Binder variants against a gamma-glutamylcyclotransferase AIG2-like protein

The target is a gamma-glutamylcyclotransferase AIG2-like domain-containing protein from Eubacteriales.

Target sequence: MRKLYIAYGSNLNLVQMATRCPSARVYAKGVLNNWELVYRGAKRNSHATIERKSGSTVPVLVWEIQTIDEYRLDIYEGYPRYYFKKNIMVDIGGRKKKAMVYIMDERQLPGKPSACYIETIRRGYIDNNMDISIFEKSLEKNSIECTQDL

Starting minibinder sequence: MSEEVREELRRLRERIRPEAKERLLRFQEEVAEIYGLPDPEEVFLMIAEMAEIVPEEKKEEFVRFLQGQ

All structures and binding changes here are computed from each variant's predicted interface, not measured.

1. The starting binder cannot be placed reliably on the target, so its Tyr35 and Met50 have no assignable contacts. Do Tyr35→Val in helix 2 and Met50→Asn in helix 3 reduce its affinity? Result: Yes, predicted affinity falls. This candidate cannot be placed either, so contacts offer no explanation. The start remains the reference, the best design so far.

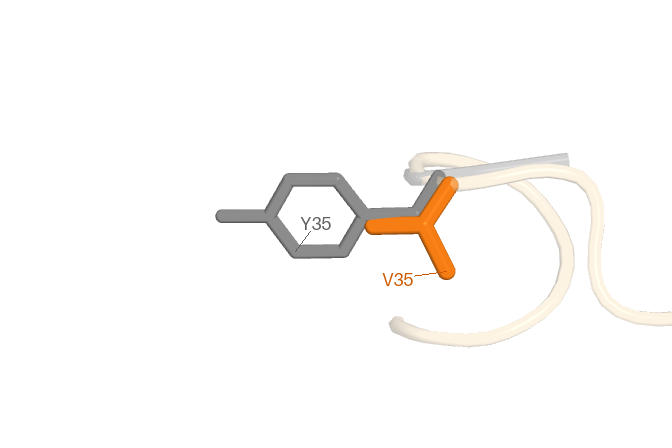
Tyr35→Val, with the old binder laid onto the new pose, the old side chain gray and the new orange; target residues, blue elsewhere, are too distant to draw. These views use one predicted model apiece and draw its polar contacts as dashes; the text follows the consensus of the predictions, so the two can differ.

2. The binder's Ile34 lies in helix 2 and Gln69 ends its chain, neither with known partners. Are Ile34→Phe and Gln69→Leu favourable or unfavourable for binding? Result: Strongly favourable in the prediction, and this candidate becomes the reference. It has a well-defined pose, in which Phe34 rests against the target's His47 and Tyr117 and hydrogen-bonds through its backbone to Asn45. Leu69 grazes the target's Arg72. A broad ring plausibly suits those aromatic neighbours, although either substitution could contribute.

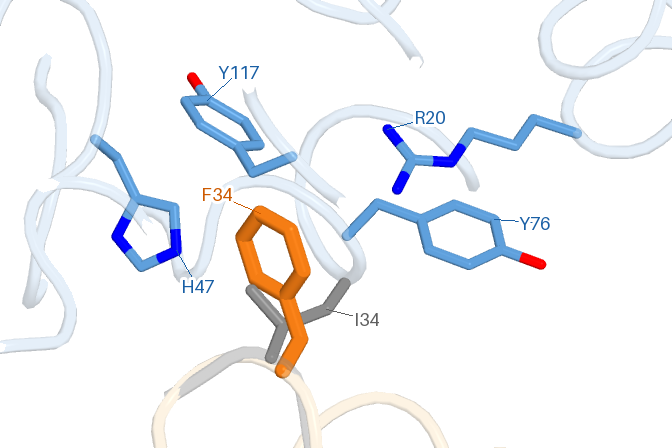
Ile34→Phe beside the target's Arg20, His47, Tyr76 and Tyr117.

3. Ile53, in the binder's helix 3, lies against Tyr79 and Pro80 in a target loop. How does Ile53→Tyr look for binding? Result: Poor; modelled binding deteriorates, and Ile53 stays. Tyrosine touches the same partners, and the binder's Glu30 even gains a hydrogen bond to the target's Tyr76, so the contacts do not explain the decline. Perhaps this loop accommodates a compact aliphatic side chain more easily.

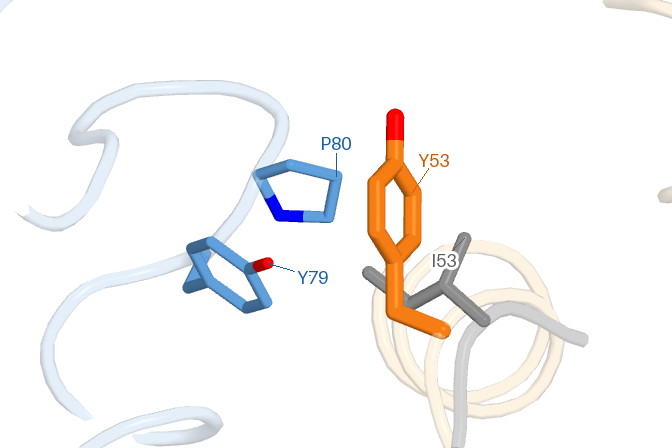
Ile53→Tyr beside the target's Tyr79 and Pro80.

4. In the binder's helix 4, Lys58 brushes the target's Tyr71, while Phe65 nestles among its Ile68, Tyr71, Arg72 and Ile75. Is a candidate with Lys58→Val and Phe65→Tyr worth pursuing? Result: No, it is predicted to bind far worse, and the reference stands. No dependable pose emerges. An added hydroxyl may be costly on this largely nonpolar patch, but the pair alone cannot show which substitution is responsible.

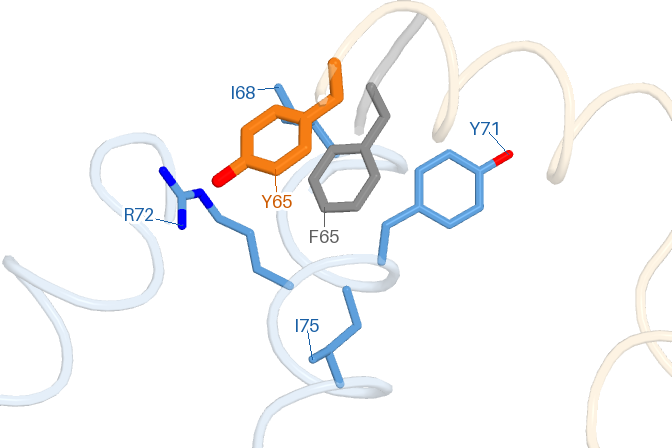
Phe65→Tyr, laid onto the reference's pose, with the target's Ile68, Tyr71, Arg72 and Ile75.

5. The binder's Tyr35 contacts the target's His47, Glu77 and Tyr82 and hydrogen-bonds to the Glu77 backbone. How does Tyr35→Arg affect the thermodynamic favourability of binding? Result: It is predicted to go up, and Arg35 joins the reference. Arginine keeps His47 and Tyr82 as partners and bonds to the backbone of the target's Tyr76 instead. Elsewhere on the binder, Glu30 gains a hydrogen bond to that tyrosine, Phe34 loses its bond to the target's Asn45, and Met46 leaves the target's Gly78. Arginine probably fits because it can lie along aromatic rings while donating a hydrogen bond from its flexible tip.

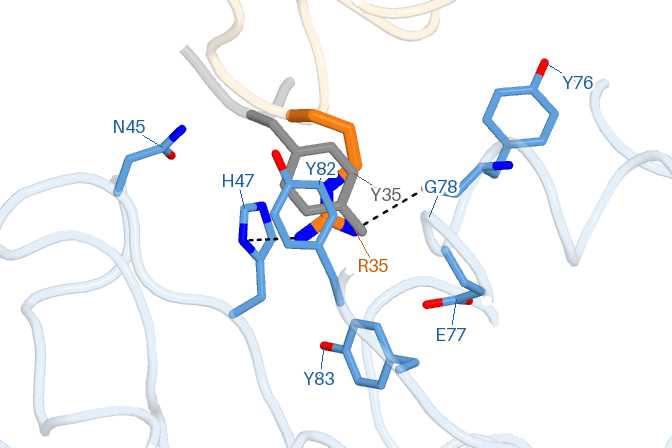
Tyr35→Arg among the target's Asn45, His47, Tyr76, Glu77 and Tyr82.

6. The binder's Phe62, in helix 4, leans on the target's Tyr71, and Leu69 just reaches the target's Arg72. Do Phe62→Val and Leu69→Tyr reduce affinity? Result: Yes, computed affinity drops sharply, and neither is kept. The binder's placement becomes uncertain. Valine may be too short to replace the ring and is less suited to a helix, though the terminal tyrosine could share the blame.

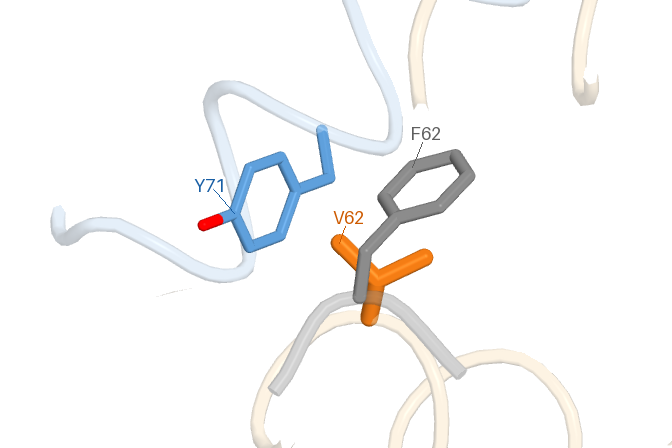
Phe62→Val beside the target's Tyr71.

7. The binder's Met46, Ile47 and Phe62 touch the target's Arg81, Ile75 and Tyr71, respectively. Are Met46→Glu, Ile47→Trp and Phe62→Ile together favourable or unfavourable? Result: Highly unfavourable for predicted binding, so the reference holds. There is no trustworthy pose to inspect. Glutamate could in principle pair with arginine, but crowding by tryptophan or the loss of existing nonpolar contacts may outweigh any such attraction.

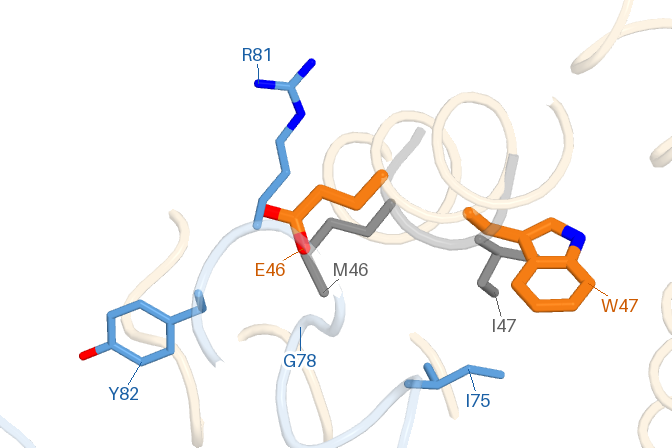
Met46→Glu and Ile47→Trp near the target's Ile75, Gly78, Arg81 and Tyr82.

8. The binder's Met46 meets the target's Arg81, Met50 lies against the target's Tyr71 and Asp74, and Leu66 skims the target's Ile75. How do Met46→Glu, Met50→Lys and Leu66→Tyr look for binding? Result: Very poor; predicted binding deteriorates greatly, and all are dropped. The candidate finds no settled position. Charges replacing both methionines may spoil the nonpolar face of helix 3, although their effects cannot be separated from that of tyrosine.

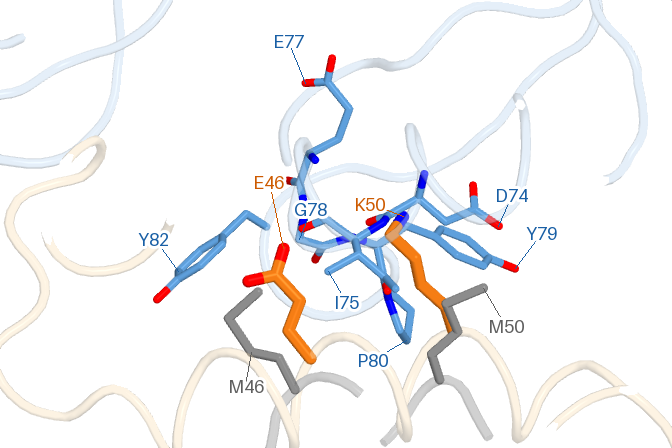
Met50→Lys and Met46→Glu, laid onto the reference's pose, near the target's Asp74, Ile75, Tyr79 and Tyr82.

9. The binder's Glu42, in helix 3, forms a salt bridge with the target's Arg81. Its Met50 touches the target's Tyr71 and Asp74, and its Leu69 grazes the target's Arg72. Is a candidate with Glu42→Asp, Met50→Leu and Leu69→Glu worth pursuing? Result: Yes, it is expected to bind better and becomes the reference. Leu50 settles against the target's Asp74, Ile75 and Tyr79. Asp42 retains only faint contact with Arg81, and Glu69 has no consistent partner. Since those positions lose interactions, leucine's nonpolar fit seems the likeliest source of the gain.

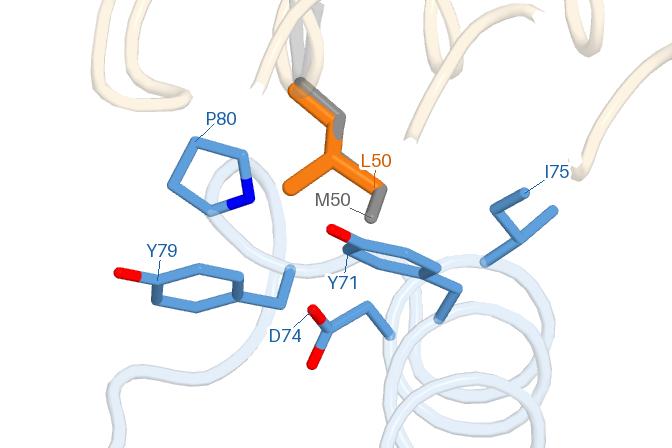
Met50→Leu among the target's Tyr71, Asp74, Ile75, Tyr79 and Pro80.

10. The binder's Arg35 lies along the target's His47 and Tyr82, while Gly36, in the following loop, lightly touches the target's Asn45. How do Arg35→Ser and Gly36→His affect the favourability of binding? Result: It goes down steeply in the prediction, and the reference is unchanged. The pose is no longer reliable. Serine probably lacks the reach to cover those rings, and replacing glycine may also strain the turn out of helix 2.

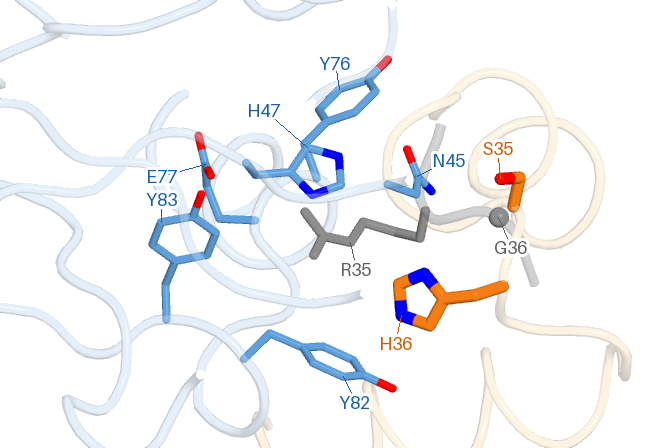
Arg35→Ser and Gly36→His near the target's Asn45, His47, Tyr76 and Tyr82.

11. The binder's Phe65 sits against Ile68, Tyr71, Arg72 and Ile75 on a target helix. Does Phe65→Tyr alone reduce affinity? Result: Yes, predicted affinity falls greatly, so Phe65 is retained. Tyrosine keeps the other partners but loses Ile75, as does the binder's Leu50. The only chemical addition is a hydroxyl, which suggests that this patch tolerates extra length or polarity poorly.

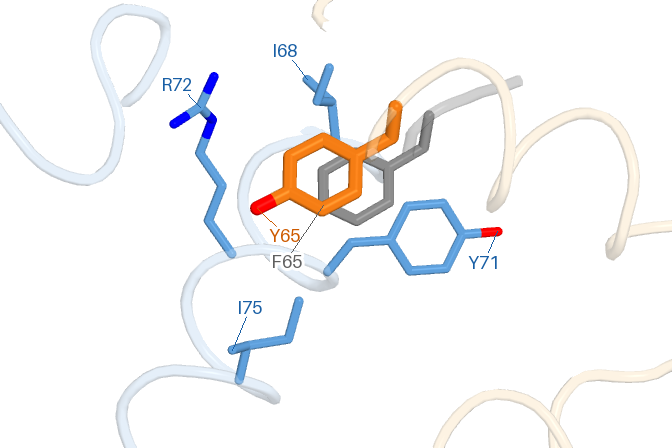
Phe65→Tyr against the target's Ile68, Tyr71, Arg72 and Ile75.

12. The binder's Phe34 contacts the target's Arg20, His47 and Tyr117. Its Ile47 and Leu50 share the target's Ile75, with Leu50 also reaching Asp74 and Tyr79. Are Phe34→Arg, Ile47→Gln and Leu50→His favourable or unfavourable? Result: Very unfavourable for modelled binding, and none carries forward. New contacts cannot be assigned with confidence. Each substitution makes a hydrophobic contact residue polar, and Arg34 might also repel the target's Arg20, but their individual costs are unknown.

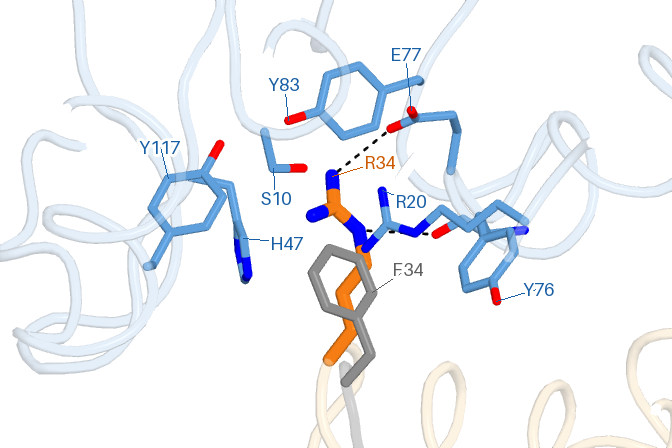
Phe34→Arg near the target's Arg20, His47, Tyr76 and Tyr117.

13. Leu45 in the binder's helix 3 brushes the target's Arg81, while Glu61 in helix 4 rests on the target's Tyr71 and hydrogen-bonds to it. How do Leu45→Asp and Glu61→Tyr look? Result: Very poor; computed binding is far weaker, and the reference stays. Asp45 still only skims Arg81, and Tyr61 trades Tyr71 for the target's Thr67. The binder's Glu30, Phe34 and Phe65 lose packing against the target's Tyr76, Arg20 and Ile75, respectively. Its Phe27 gains contact with the target's Arg72, and Arg35 regains its bond to the Tyr76 backbone, apparently without compensating. Losing the Tyr71 hydrogen bond may contribute to this wider shift.

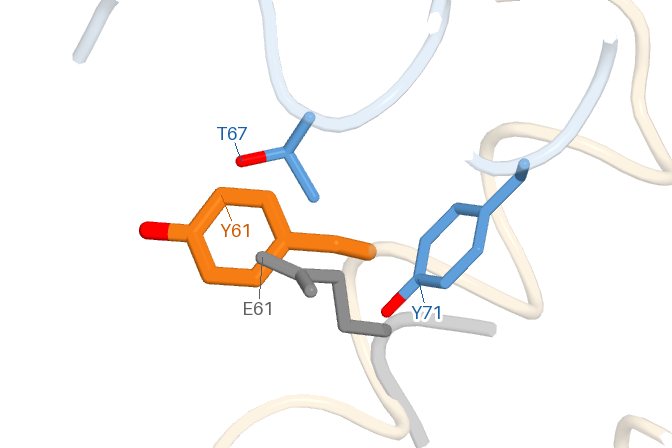
Glu61→Tyr beside the target's Thr67 and Tyr71.

14. The binder's Asp42 scarcely reaches the target's Arg81, and its Glu69 has no lasting contact. Is a candidate with Asp42→Glu and Glu69→Leu worth pursuing? Result: Yes, it is predicted to bind better and takes over as the reference. Glu42 restores the salt bridge, Leu69 lies against the target's Arg72, and the binder's Arg35 gains a backbone hydrogen bond to the target's Asn45. Glutamate's longer reach and leucine's nonpolar surface may both help. This candidate differs from candidate 5 only by Met50→Leu and ranks above it, which supports Leu50 in its own right.

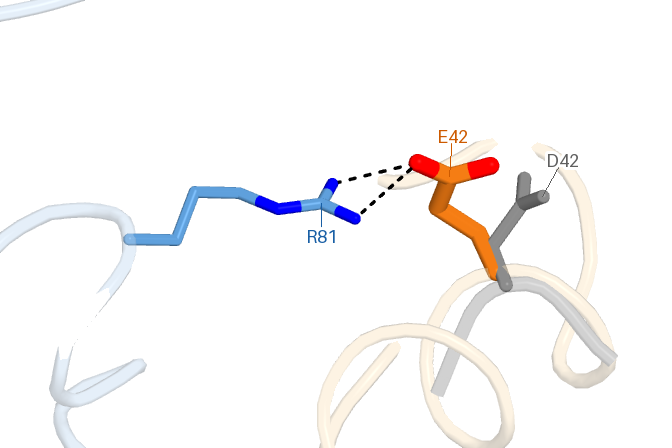
Asp42→Glu beside the target's Arg81.

15. The binder's Phe34 touches the target's Arg20 and Tyr117, and its Arg35 engages the target's Asn45, His47, Tyr76 and Tyr82. Val54, in a binder loop, has no regular partner. How do Phe34→Gly, Arg35→Pro and Val54→Pro affect the favourability of binding? Result: It is predicted to plunge, and the reference is kept. No clear pose remains. The likely causes are the removal of large contact side chains and the tendency of glycine and proline to disrupt a helix, though Pro54 may add strain.

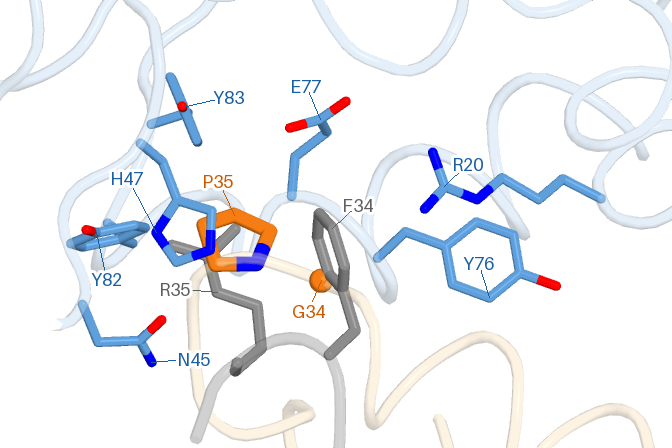
Arg35→Pro and Phe34→Gly near the target's Arg20, Asn45, His47, Tyr82 and Tyr117.

16. With Glu42 and Leu69 restored, the binder's Phe65 still meets the target's Ile68, Tyr71, Arg72 and Ile75. Does Phe65→Tyr reduce affinity in this setting? Result: Yes, modelled affinity is much lower, and the substitution is discarded. Tyrosine again loses Ile75, and this time the binder's Leu69 loses its packing against Arg72. A penalty in both backgrounds points to a local mismatch with the hydroxyl.

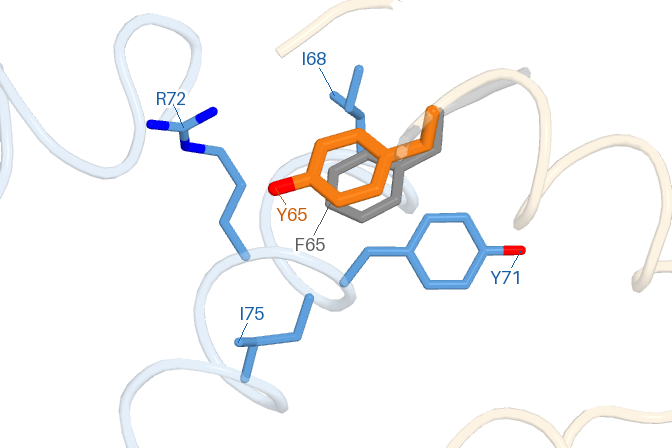
Phe65→Tyr among the target's Ile68, Tyr71, Arg72 and Ile75.

17. Leu50, in the binder's helix 3, covers the target's Asp74, Ile75 and Tyr79. Is Leu50→Pro favourable or unfavourable? Result: Severely unfavourable for predicted binding, so Leu50 remains. The candidate cannot be positioned with confidence. Proline lacks both leucine's reach and the backbone hydrogen-bond donor a helix needs, so it probably removes local packing and distorts helix 3.

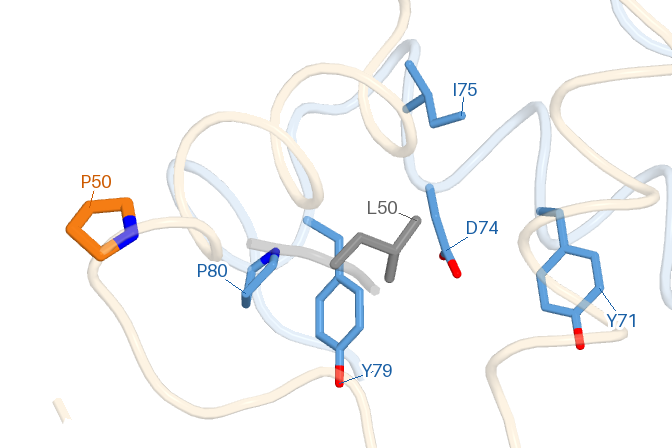
Leu50→Pro, laid onto the reference's pose, with the target's Tyr71, Asp74, Ile75, Tyr79 and Pro80.

18. The ring of the binder's Phe65 spans the target's Ile68, Tyr71, Arg72 and Ile75. How does Phe65→Ala look for binding? Result: Very poor; predicted binding deteriorates sharply, and the reference holds. Alanine reaches only Ile68 and Tyr71, while the binder's Val31 and Phe34 lose the target's Ile75 and Arg20, respectively. The backbone bond to the target's Asn45 passes from Arg35 to Phe34, and Arg35 gains packing and a salt bridge with the target's Glu77. That new charge pair apparently cannot replace the surface the ring covers.

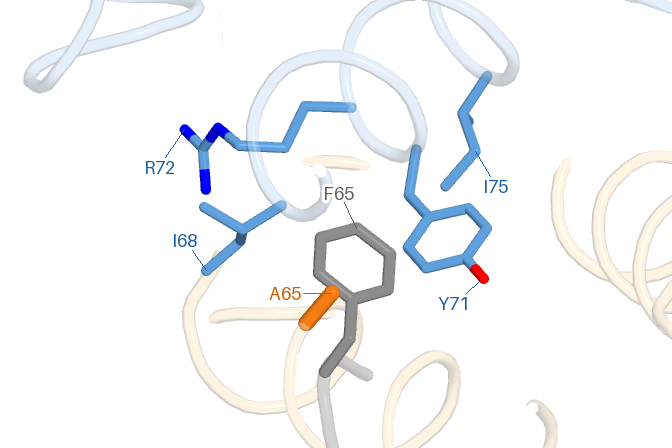
Phe65→Ala facing the target's Ile68, Tyr71, Arg72 and Ile75.

The best design overall is candidate 14, which carries Ile34→Phe, Tyr35→Arg, Met50→Leu and Gln69→Leu and is predicted to bind far better than the start.

Final sequence: MSEEVREELRRLRERIRPEAKERLLRFQEEVAEFRGLPDPEEVFLMIAELAEIVPEEKKEEFVRFLQGL

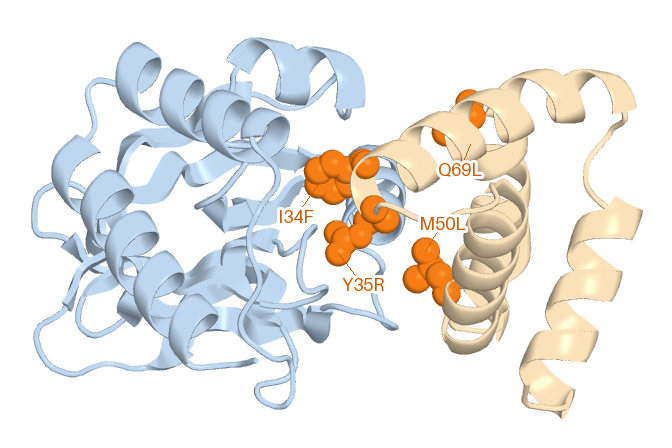
The whole final complex, with the target pale blue, the binder pale orange and side chains that differ from the start as orange spheres.

What does this target want from a binder? The predictions favour close nonpolar coverage of the target helix bearing Tyr71, Ile75 and Tyr76, supplied by the binder's Phe27, Val31, Ile47, Leu50, Phe62 and Phe65. The clearest preference is for phenylalanine at binder position 65, where both tyrosine and alanine lose Ile75. Leucine is favoured over methionine and proline at 50, and isoleucine over tyrosine at 53, beside the target's Tyr79 and Pro80. At 35, the preferred side chain is arginine, which combines aromatic contacts with hydrogen bonding.

With support only from combined substitutions, the predictions also favour an aromatic ring at binder position 34, leucine at 69, and glutamates at 42 and 61 that reach the target's Arg81 and Tyr71. The binder's Met46 contacts the target's Arg81 and Tyr82, while its Glu30 and Glu49, both untested, bond to the target's Tyr76 and Arg81.

The predictions disfavour polar or charged replacements on the hydrophobic face, shortening of the large contact side chains, and proline or glycine within the contacting helices. An added hydrogen bond or salt bridge is no assurance of better predicted binding, especially when packing around the target's Ile75 is lost.